# An antibody Fv against a Flavobacterium nucleotidyltransferase domain

The starting design is an antibody Fv that rests all three heavy-chain CDR loops and the first light-chain CDR on a patch of loops, helix and strands. Its target is a polymerase beta nucleotidyltransferase domain-containing protein from Flavobacterium. Every structure and every change in binding here comes from computation rather than measurement.

Target sequence: MFGIYPKSYKEILNIIDSCQSINEVIIYGSRAKGNYKEGSDIDITLLGEISKEDFSKLWHNLDDSYIPYKFDISIYNNLKSESLIEHIKRVGKTLYKRKY

Starting design: VH: QVQLVESGGGVVRPGRSLRLSCAASGFTGRAKEMNWVRQAPGKGLEWVAYIFSGGSQIYYRDSVKGRFTISRDDSKNTLYLQMNSLRTEDTAVYYCARMTKPEAEDLIPYDFIDVWGLGTTVTVSS VL: DIVMTQSPLSLSVTPGEPASISCRSSQSLLDKHGANRLDWYLQKPGHSPQLLIYLVSNRDSGVPDRFSGSGSGTEYTLKISRVEAEDVGVYYCMQSLQFPLTFGQGTKLEIK

Predicted structure:
Amino acid sequence: MFGIYPKSYKEILNIIDSCQSINEVIIYGSRAKGNYKEGSDIDITLLGEISKEDFSKLWHNLDDSYIPYKFDISIYNNLKSESLIEHIKRVGKTLYKRKY
Amino acid sequence: QVQLVESGGGVVRPGRSLRLSCAASGFTGRAKEMNWVRQAPGKGLEWVAYIFSGGSQIYYRDSVKGRFTISRDDSKNTLYLQMNSLRTEDTAVYYCARMTKPEAEDLIPYDFIDVWGLGTTVTVSS
Amino acid sequence: DIVMTQSPLSLSVTPGEPASISCRSSQSLLDKHGANRLDWYLQKPGHSPQLLIYLVSNRDSGVPDRFSGSGSGTEYTLKISRVEAEDVGVYYCMQSLQFPLTFGQGTKLEIK
């Protein structure tokens, strides 16, 4: 999925799931477009009313993990760049969506 | 505290090889992003190479591509630079350097070099 | 490659007086998130470089508030409001927008 190793993919989803204020995560950039290289970043943006605690938890847990990918993490509602927002709307794909 | 200590420098003739090591200690997390930066005698700083944890991203300055190989052993928190076909212009102090992100108060990811090693001297002369 | 150009390359300053160092990039350092990817380093005599300011204007821990950074796009400035003897060394700007990472030539600050 998105050129991410299956073990890494599962670990990413588990870390996101542990952060209760994160309702959905959108992957964008080359991994969403399908033109990624092996070393491409994982570009993700978070949907929900994200608490400072949950953002910090996500950031630190990904940083402390054995996941061999560099993450570019943002909160969608805080984005300022209109061109980035347009890109995400055009090519973004759901990586994670919280279930009840 | 993270400390970075380089080793493996020395005096060699052109065309020879050296392997530099950088040992990281004082670990409170993984050193995800590592660099080699060099400084020729009396000159400024020059970035050489970058590697991400697991080796998924590797970049070199053009003048060392094909001659230098950056690598790491994450289980030992050790960074390496294999330098082949050394030239006199490779003479420098070589620093290993960690990049990190700011604390998670800023919602935009940003990487910067926060820790520099002590440096190891490489001299390439006939 | 992004070329980083510093001026002046050398400064001689009387203690207590201000200093200003300019850094210009050959292209905008503005990234896709709206951040300008410019950092400042100080290399004191006989020492390794150390981080001074990251992301244009954020002082690293322990850096005195007499140091300030500003700028955007292609033009950036490091200011020292009152130079002290401990500020002697070579100052470098660096861009982290894209590889290769590139430094300015350095600005040597000395005390008169």
């Amino acid at each position: 999925m998105f050129g991410i190793y299956p073990k890494s993919y599962k670990e990413i989803l588990n870390i996101i799931d542990s952060c209760q204020s994160i309702n959905e995560v959108i992957i964008y950039g080359s991994r969403a477009k399908g033109n990624y290289k092996e070393g491409s970043d994982i570009d993700i943006t978070l949907l929900g009313e994200i608490s400072k605690e949950d953002f910090s938890k996500l950031w630190h847990n990904l940083d402390d993990s054995y996941i061999p990918y560099k993450f570019d993490i943002s909160i969608y509602n805080n984005l300022k760049s209109e061109s980035l927002i347009e890109h995400i709307k055009r090519v973004g794909k759901t990586l994670y969506k919280r279930k009840y | 505290q993270v400390q970075l200590v380089e080793s493996g420098g020395g005096v060699v003739r052109p065309g020879r090889s050296l392997r530099l090591s950088c040992a990281a200690s004082g670990f409170t997390g993984r050193a995800k992003e590592m660099n080699w930066v060099r400084q020729a005698p009396g000159k400024g700083l020059e970035w050489v190479a970058y590697i991400f944890s697991g080796g998924s991203q590797i970049y070199y300055r053009d003048s060392v591509k094909g001659r230098f190989t950056i690598s790491r052993d994450d289980s030992k928190n050790t960074l390496y630079l294999q330098m082949n076909s050394l030239r006199t212009e490779d003479t420098a102090v070589y620093y290993c350097a960690r990049m990190t992100k700011p604390e998670a108060e800023d919602l935009i990811p940003y990487d910067f070099i926060d820790v520099w090693g002590l440096g190891t001297t490489v001299t390439v002369s006939s | 490659d992004i070329v980083m150009t510093q001026s002046p390359l050398s400064l001689s300053v009387t203690p207590g007086e201000p200093a200003s160092i300019s850094c210009r990039s050959s292209q905008s350092l503005l990234d896709k998130h709206g951040a300008n990817r410019l950092d400042w380093y100080l290399q004191k005599p006989g020492h390794s470089p150390q981080l001074l300011i990251y992301l244009v204007s954020n002082r690293d821990s322990g850096v005195p508030d007499r140091f300030s950074g500003s700028g955007s796009g292609t033009e950036y400035t490091l200011k020292i409001s009152r130079v002290e003897a401990e500020d002697v060394g070579v100052y470098y700007c660096m861009q982290s927008l894209q590889f290769p990472l590139t430094f300015g030539q350095g600005t040597k600050l000395e005390i008169k």

Numbering runs sequentially along each chain, not by an antibody scheme. Target Lys70 lies among heavy-chain Glu33, Phe52, Gln57 and Asp111. CDR-H3 also covers target Phe55 and Trp59 on a helix, while CDR-L1 reaches target Asp43 and Asp72. Each variant is compared with its parent, the best design so far.

## Around target Lys70 and the neighbouring surfaces

Heavy-chain Phe52, in CDR-H2, lies against target Pro68, Tyr69 and Lys70. What happens to binding with F52I? Predicted binding falls sharply. The variant cannot be placed reliably, but a branched aliphatic side chain may be a poor replacement for a flat ring against this loop.

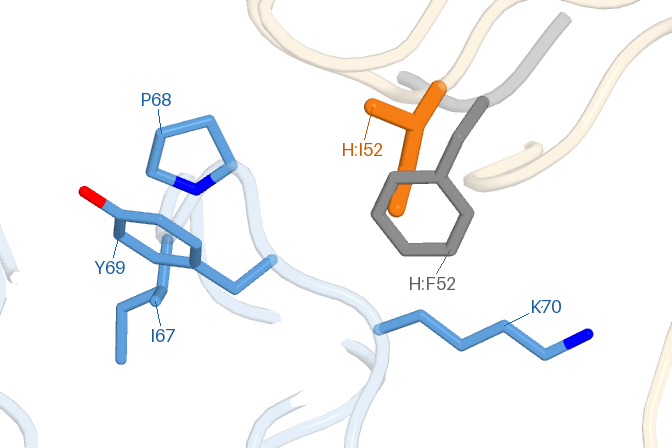
Heavy-chain F52I, with the old side chain in gray, the new one in orange, and target Ile67, Pro68, Tyr69 and Lys70 in blue. Each close-up shows one of several predicted models, with close polar atoms joined by dashes; the text follows the consensus of the predictions, so the two can differ.

Heavy-chain Ala104 touches target Phe55, Ser56 and Trp59. Heavy-chain Asp111 forms a salt bridge with target Lys70, as light-chain Lys32 does with target Asp43 and Asp72. What is the net effect of combining heavy-chain A104F and D111Q with light-chain K32M? A net loss in predicted binding, with an uncertain pose. Lost charge pairs or crowding at the helix could be responsible, and no single substitution can be blamed.

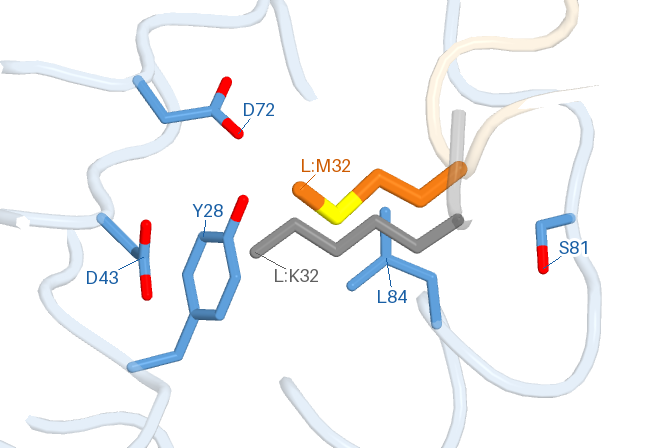
Light-chain K32M beside target Tyr28, Asp43 and Asp72.

Heavy-chain Ser53 only grazes target Pro68. Would S53M be a step backward? No, the prediction is closer to standing still, and the parent stays. The methionine rests on target Tyr66. Heavy-chain Lys32 and Glu103 gain hydrogen bonds, while heavy-chain Arg30 meets target Asp64 but loses its bond to the target Ser65 backbone, so the changes may cancel.

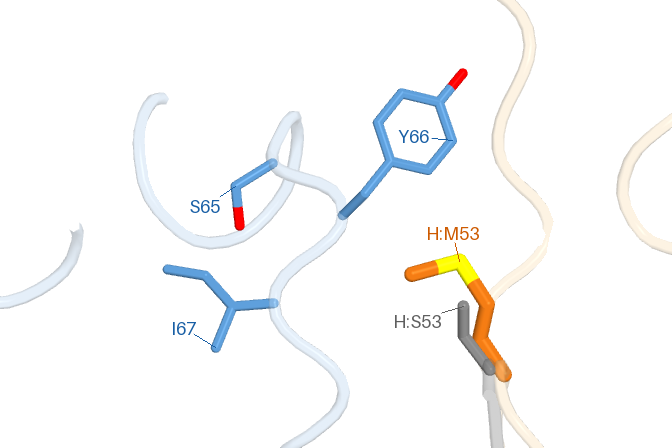
Heavy-chain S53M beside target Ser65, Tyr66 and Ile67.

Return to heavy-chain Phe52 and its place on the target loop from Pro68 to Lys70. What would you predict for engagement after F52S? Probably much weaker engagement. No dependable pose emerges, though a small, polar serine presumably leaves bare the surface that the ring covers.

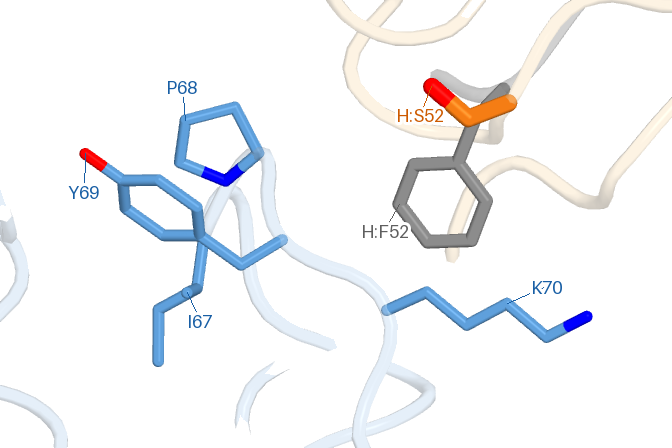
Heavy-chain F52S, laid onto the parent's pose, with target Ile67 through Lys70.

Heavy-chain Gln57 hydrogen-bonds to target Asp41 and the Gly39 backbone, and leans on target Lys70. Is Q57R a neutral change? Yes, it is predicted to be about neutral, and it is not kept. Arginine preserves the backbone bond and forms a salt bridge with Asp41, but its positive charge sits near Lys70, which may offset the benefit.

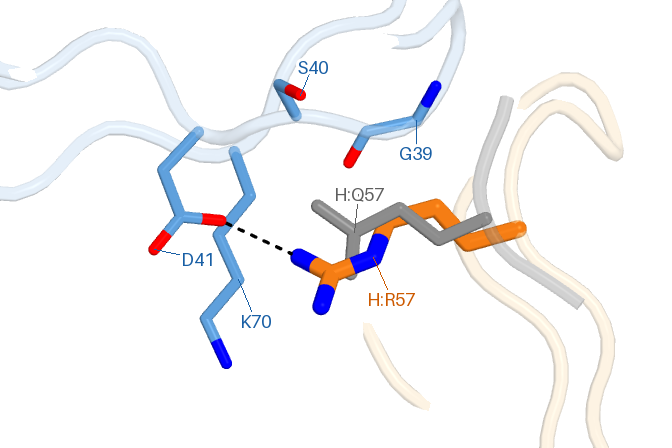
Heavy-chain Q57R beside target Gly39, Asp41 and Lys70.

How would you characterise heavy-chain Q57W, which replaces that same glutamine by target Gly39 and Asp41? Unfavourable: modelled binding suffers. The new contacts are uncertain, but a rigid indole may be unable to supply the hydrogen bonding that flexible glutamine and arginine both offer.

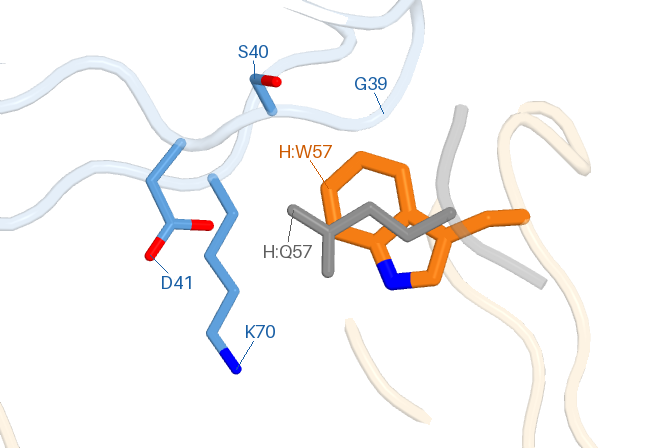
Heavy-chain Q57W with target Gly39, Ser40, Asp41 and Lys70.

Heavy-chain F52Y adds a hydroxyl to the ring lying on target Pro68, Tyr69 and Lys70. What happens to binding? It is predicted to decrease, though less severely than with isoleucine or serine. With no trustworthy pose, we can only infer that the ring preserves some of the fit while the hydroxyl is hard to accommodate.

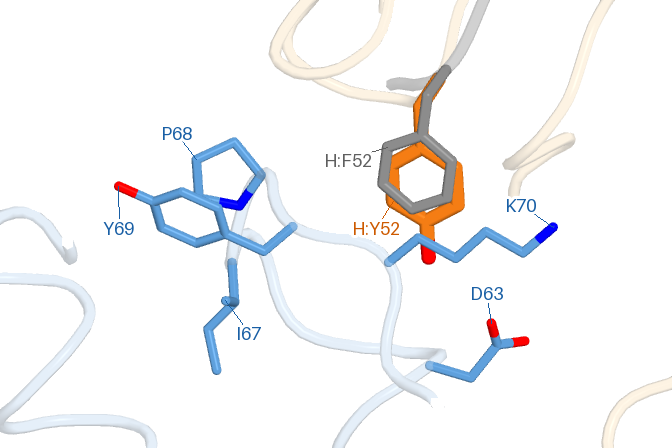
Heavy-chain F52Y with target Asp63 and Ile67 through Lys70.

Light-chain Lys32 pairs with target Asp43 and Asp72. What is the net effect of K32P? A large net loss in computed binding, and the pose is unresolved. Proline removes the positive charge and restricts the backbone, so lost salt bridges, a distorted CDR-L1 or both may be at work.

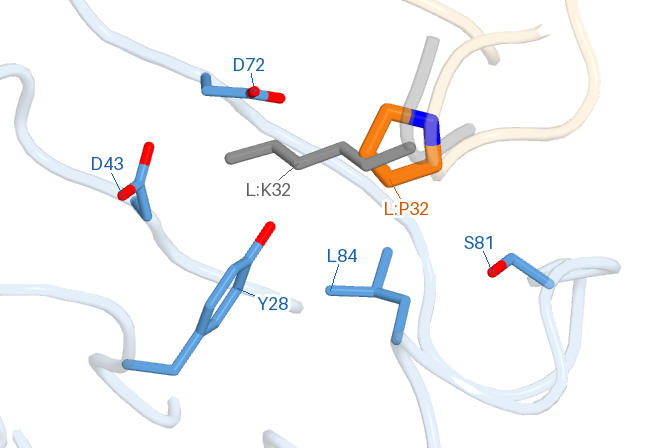
Light-chain K32P beside target Tyr28, Asp43 and Asp72.

Heavy-chain F52M puts a flexible hydrophobic chain where phenylalanine meets target Pro68 through Lys70. Would that be a step backward? Yes, predicted binding worsens greatly. The complex cannot be modelled with confidence, but the result suggests that hydrophobicity alone is not enough here.

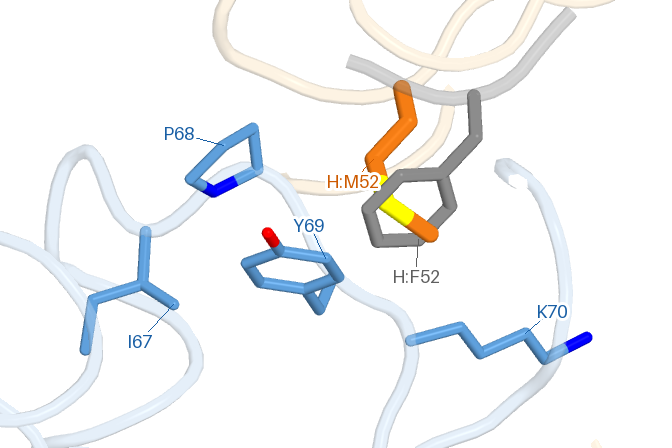
Heavy-chain F52M beside target Pro68, Tyr69 and Lys70.

On the heavy chain, Glu33 forms a salt bridge with target Lys70, Gln57 bonds to target Gly39 and Asp41, and Asp106 brushes target Phe55. What follows for engagement from E33Y, Q57Y and D106F together? It is predicted to be far weaker, with no reliable placement. Bulky rings may disrupt the polar network around Lys70, although their separate effects are unknown.

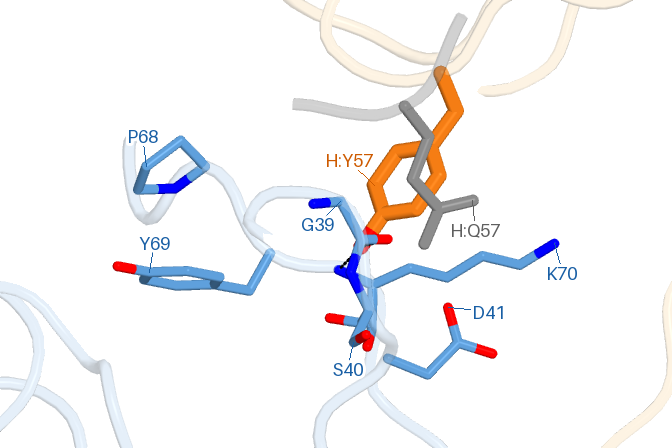
Heavy-chain Q57Y with target Gly39 through Asp41 and Pro68 through Lys70.

Heavy-chain F52G removes the side chain that covers target Pro68, Tyr69 and Lys70. Is this neutral? No, it is computed to be highly detrimental. The pose is in doubt, but glycine probably leaves a gap and may loosen CDR-H2 as well.

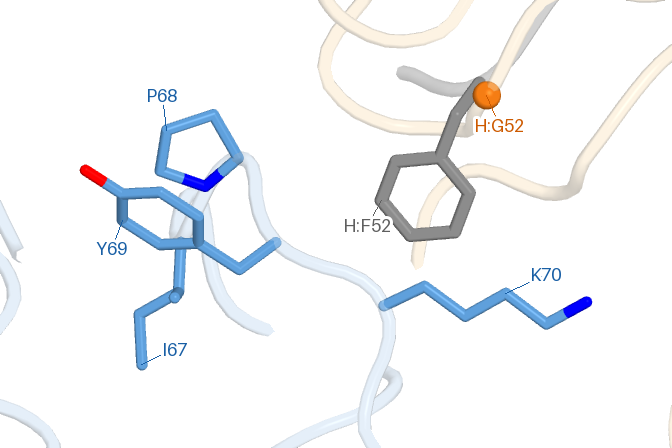
Heavy-chain F52G, laid onto the parent's pose, with target Ile67 through Lys70.

Heavy-chain Ser56 hydrogen-bonds to the backbone of target Pro68. How would you describe the effect of S56K? Neutral: predicted binding is essentially unaltered, so the starting design remains the parent. Lysine gives up that bond, lies along Pro68 and forms a salt bridge with target Glu38, while heavy-chain Pro109 slips off target Asp72. It looks like an even trade.

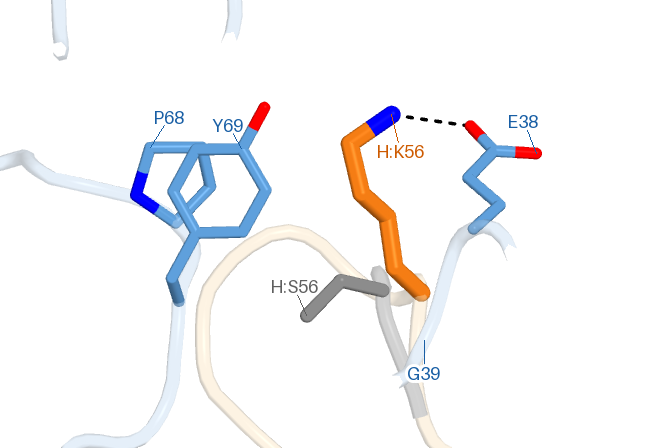
Heavy-chain S56K beside target Glu38, Gly39, Pro68 and Tyr69.

## CDR-H3 between helix and strand

Heavy-chain Pro109 sits against target Asp72 and Ile73 on a strand. What happens to binding with P109V? Predicted binding increases, and this variant becomes the parent. Valine only skims Ile73, so the contacts do not explain the gain. Perhaps releasing proline's backbone constraint lets CDR-H3 settle more comfortably.

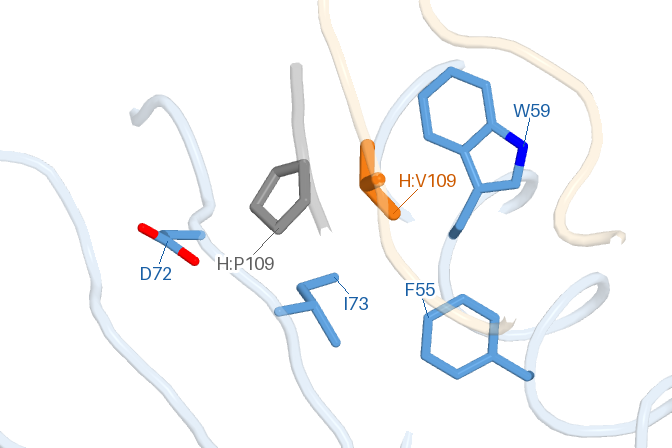
Heavy-chain P109V with target Phe55, Trp59, Asp72 and Ile73.

In this parent, heavy-chain Leu107 makes only glancing contact with target Phe55. What is the net effect of L107G? Essentially none is predicted, and leucine stays. The glycine forms a backbone-to-backbone hydrogen bond with target Ile75, and the heavy-chain Asp106 backbone bonds to target Asn78. The cost of ordering a more flexible loop may absorb those gains.

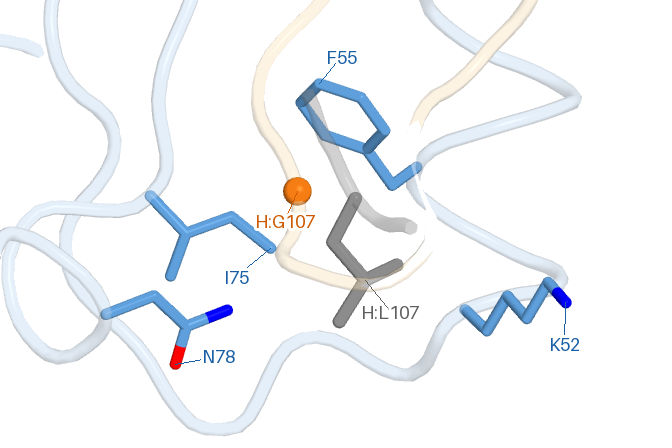
Heavy-chain L107G with target Lys52, Phe55, Ile75 and Asn78.

## CDR-L1 and the adjoining face of CDR-H3

Light-chain Gly34 has no consistent contact with the target. Would G34L be a step backward? No, it is a large step forward in predicted binding, and it joins heavy-chain P109V in the parent. Leucine lies against target Lys80 and Ser81, probably burying loop surface that glycine cannot reach. Even a charged residue such as lysine has a hydrocarbon stem that can suit a nonpolar neighbour.

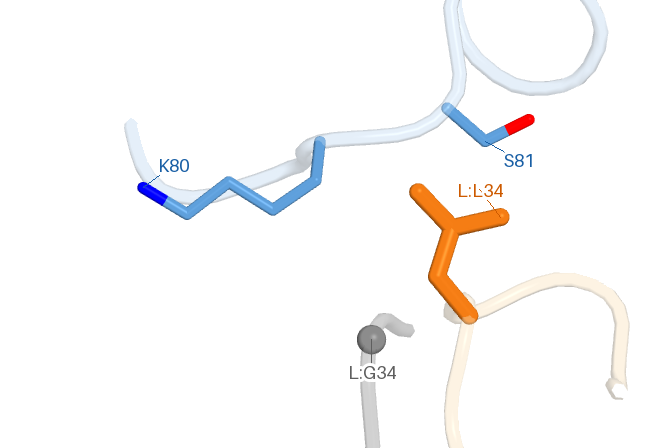
Light-chain G34L beside target Lys80 and Ser81.

Heavy-chain Glu105 now forms a salt bridge with target Lys52, heavy-chain Asp111 pairs with target Lys70, and light-chain His33 hydrogen-bonds to target Asp72. What would you predict for heavy-chain E105D and D111K together with light-chain H33Y? Probably stronger engagement, and all three are carried forward.

The shorter heavy-chain Asp105 loses its salt bridge and just brushes target Ser56. Heavy-chain Lys111, with its charge reversed, pairs with target Asp63 and lies on target Trp59. Light-chain Tyr33 hydrogen-bonds to target Tyr28 and Asp72 and nestles against target Ser74, Leu79 and Leu84. Elsewhere, heavy-chain Tyr50 gains a hydrogen bond to target Lys70 and light-chain Lys32 to target Tyr28, while heavy-chain Phe52 leaves target Pro68. The new charge pairing and broader aromatic contact plausibly outweigh the losses, but the credit belongs to the combination.

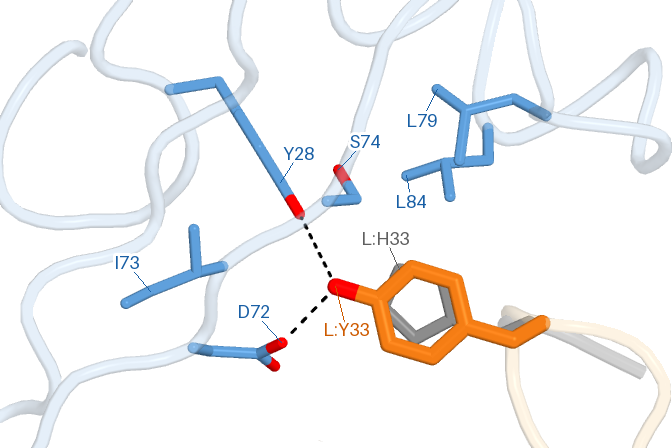
Light-chain H33Y with target Tyr28, Asp72, Ser74, Leu79 and Leu84.

## The whole interface

The best design carries heavy-chain E105D, P109V and D111K with light-chain H33Y and G34L. It is predicted to bind far better than the starting design, and its interface is modelled with confidence.

Final design: VH: QVQLVESGGGVVRPGRSLRLSCAASGFTGRAKEMNWVRQAPGKGLEWVAYIFSGGSQIYYRDSVKGRFTISRDDSKNTLYLQMNSLRTEDTAVYYCARMTKPEADDLIVYKFIDVWGLGTTVTVSS VL: DIVMTQSPLSLSVTPGEPASISCRSSQSLLDKYLANRLDWYLQKPGHSPQLLIYLVSNRDSGVPDRFSGSGSGTEYTLKISRVEAEDVGVYYCMQSLQFPLTFGQGTKLEIK

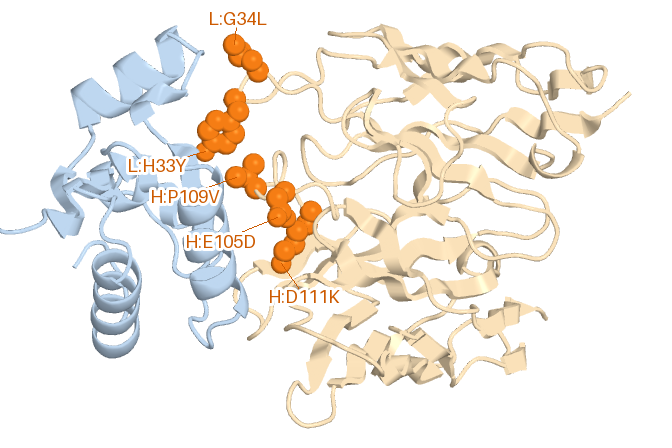
The final complex, with the target in pale blue, the binder in pale orange and the side chains that differ from the start as orange spheres.

What, then, does this target want? At its Tyr69 and Lys70, the predictions favour phenylalanine at heavy-chain 52, flanked by polar partners: acidic heavy-chain Glu33, the hydroxyl of heavy-chain Tyr50 and a flexible hydrogen-bond donor at heavy-chain 57. Heavy-chain Arg30 and Lys32 hold the nearby target backbone, though neither is varied here. Along the target helix, the favoured design sets heavy-chain Ile108 and Val109 against Phe55, and heavy-chain Lys111 against Trp59 and Asp63.

On the light chain, the predictions favour a positive charge at 32 for target Asp43 and Asp72, and a hydrophobic leucine at 34 for target Lys80 and Ser81. A hydrogen-bonding aromatic ring fits between them at 33, at least within the combination tried.

The predictions argue against replacing heavy-chain Phe52, even with tyrosine, against tryptophan at heavy-chain 57 and against proline at light-chain 32. They also give little reward to a new salt bridge that displaces a hydrogen bond or brings like charges together, as at heavy-chain 56 and 57. What they favour most is keeping the central ring and its polar neighbours while extending CDR-L1 onto more of the target's surface.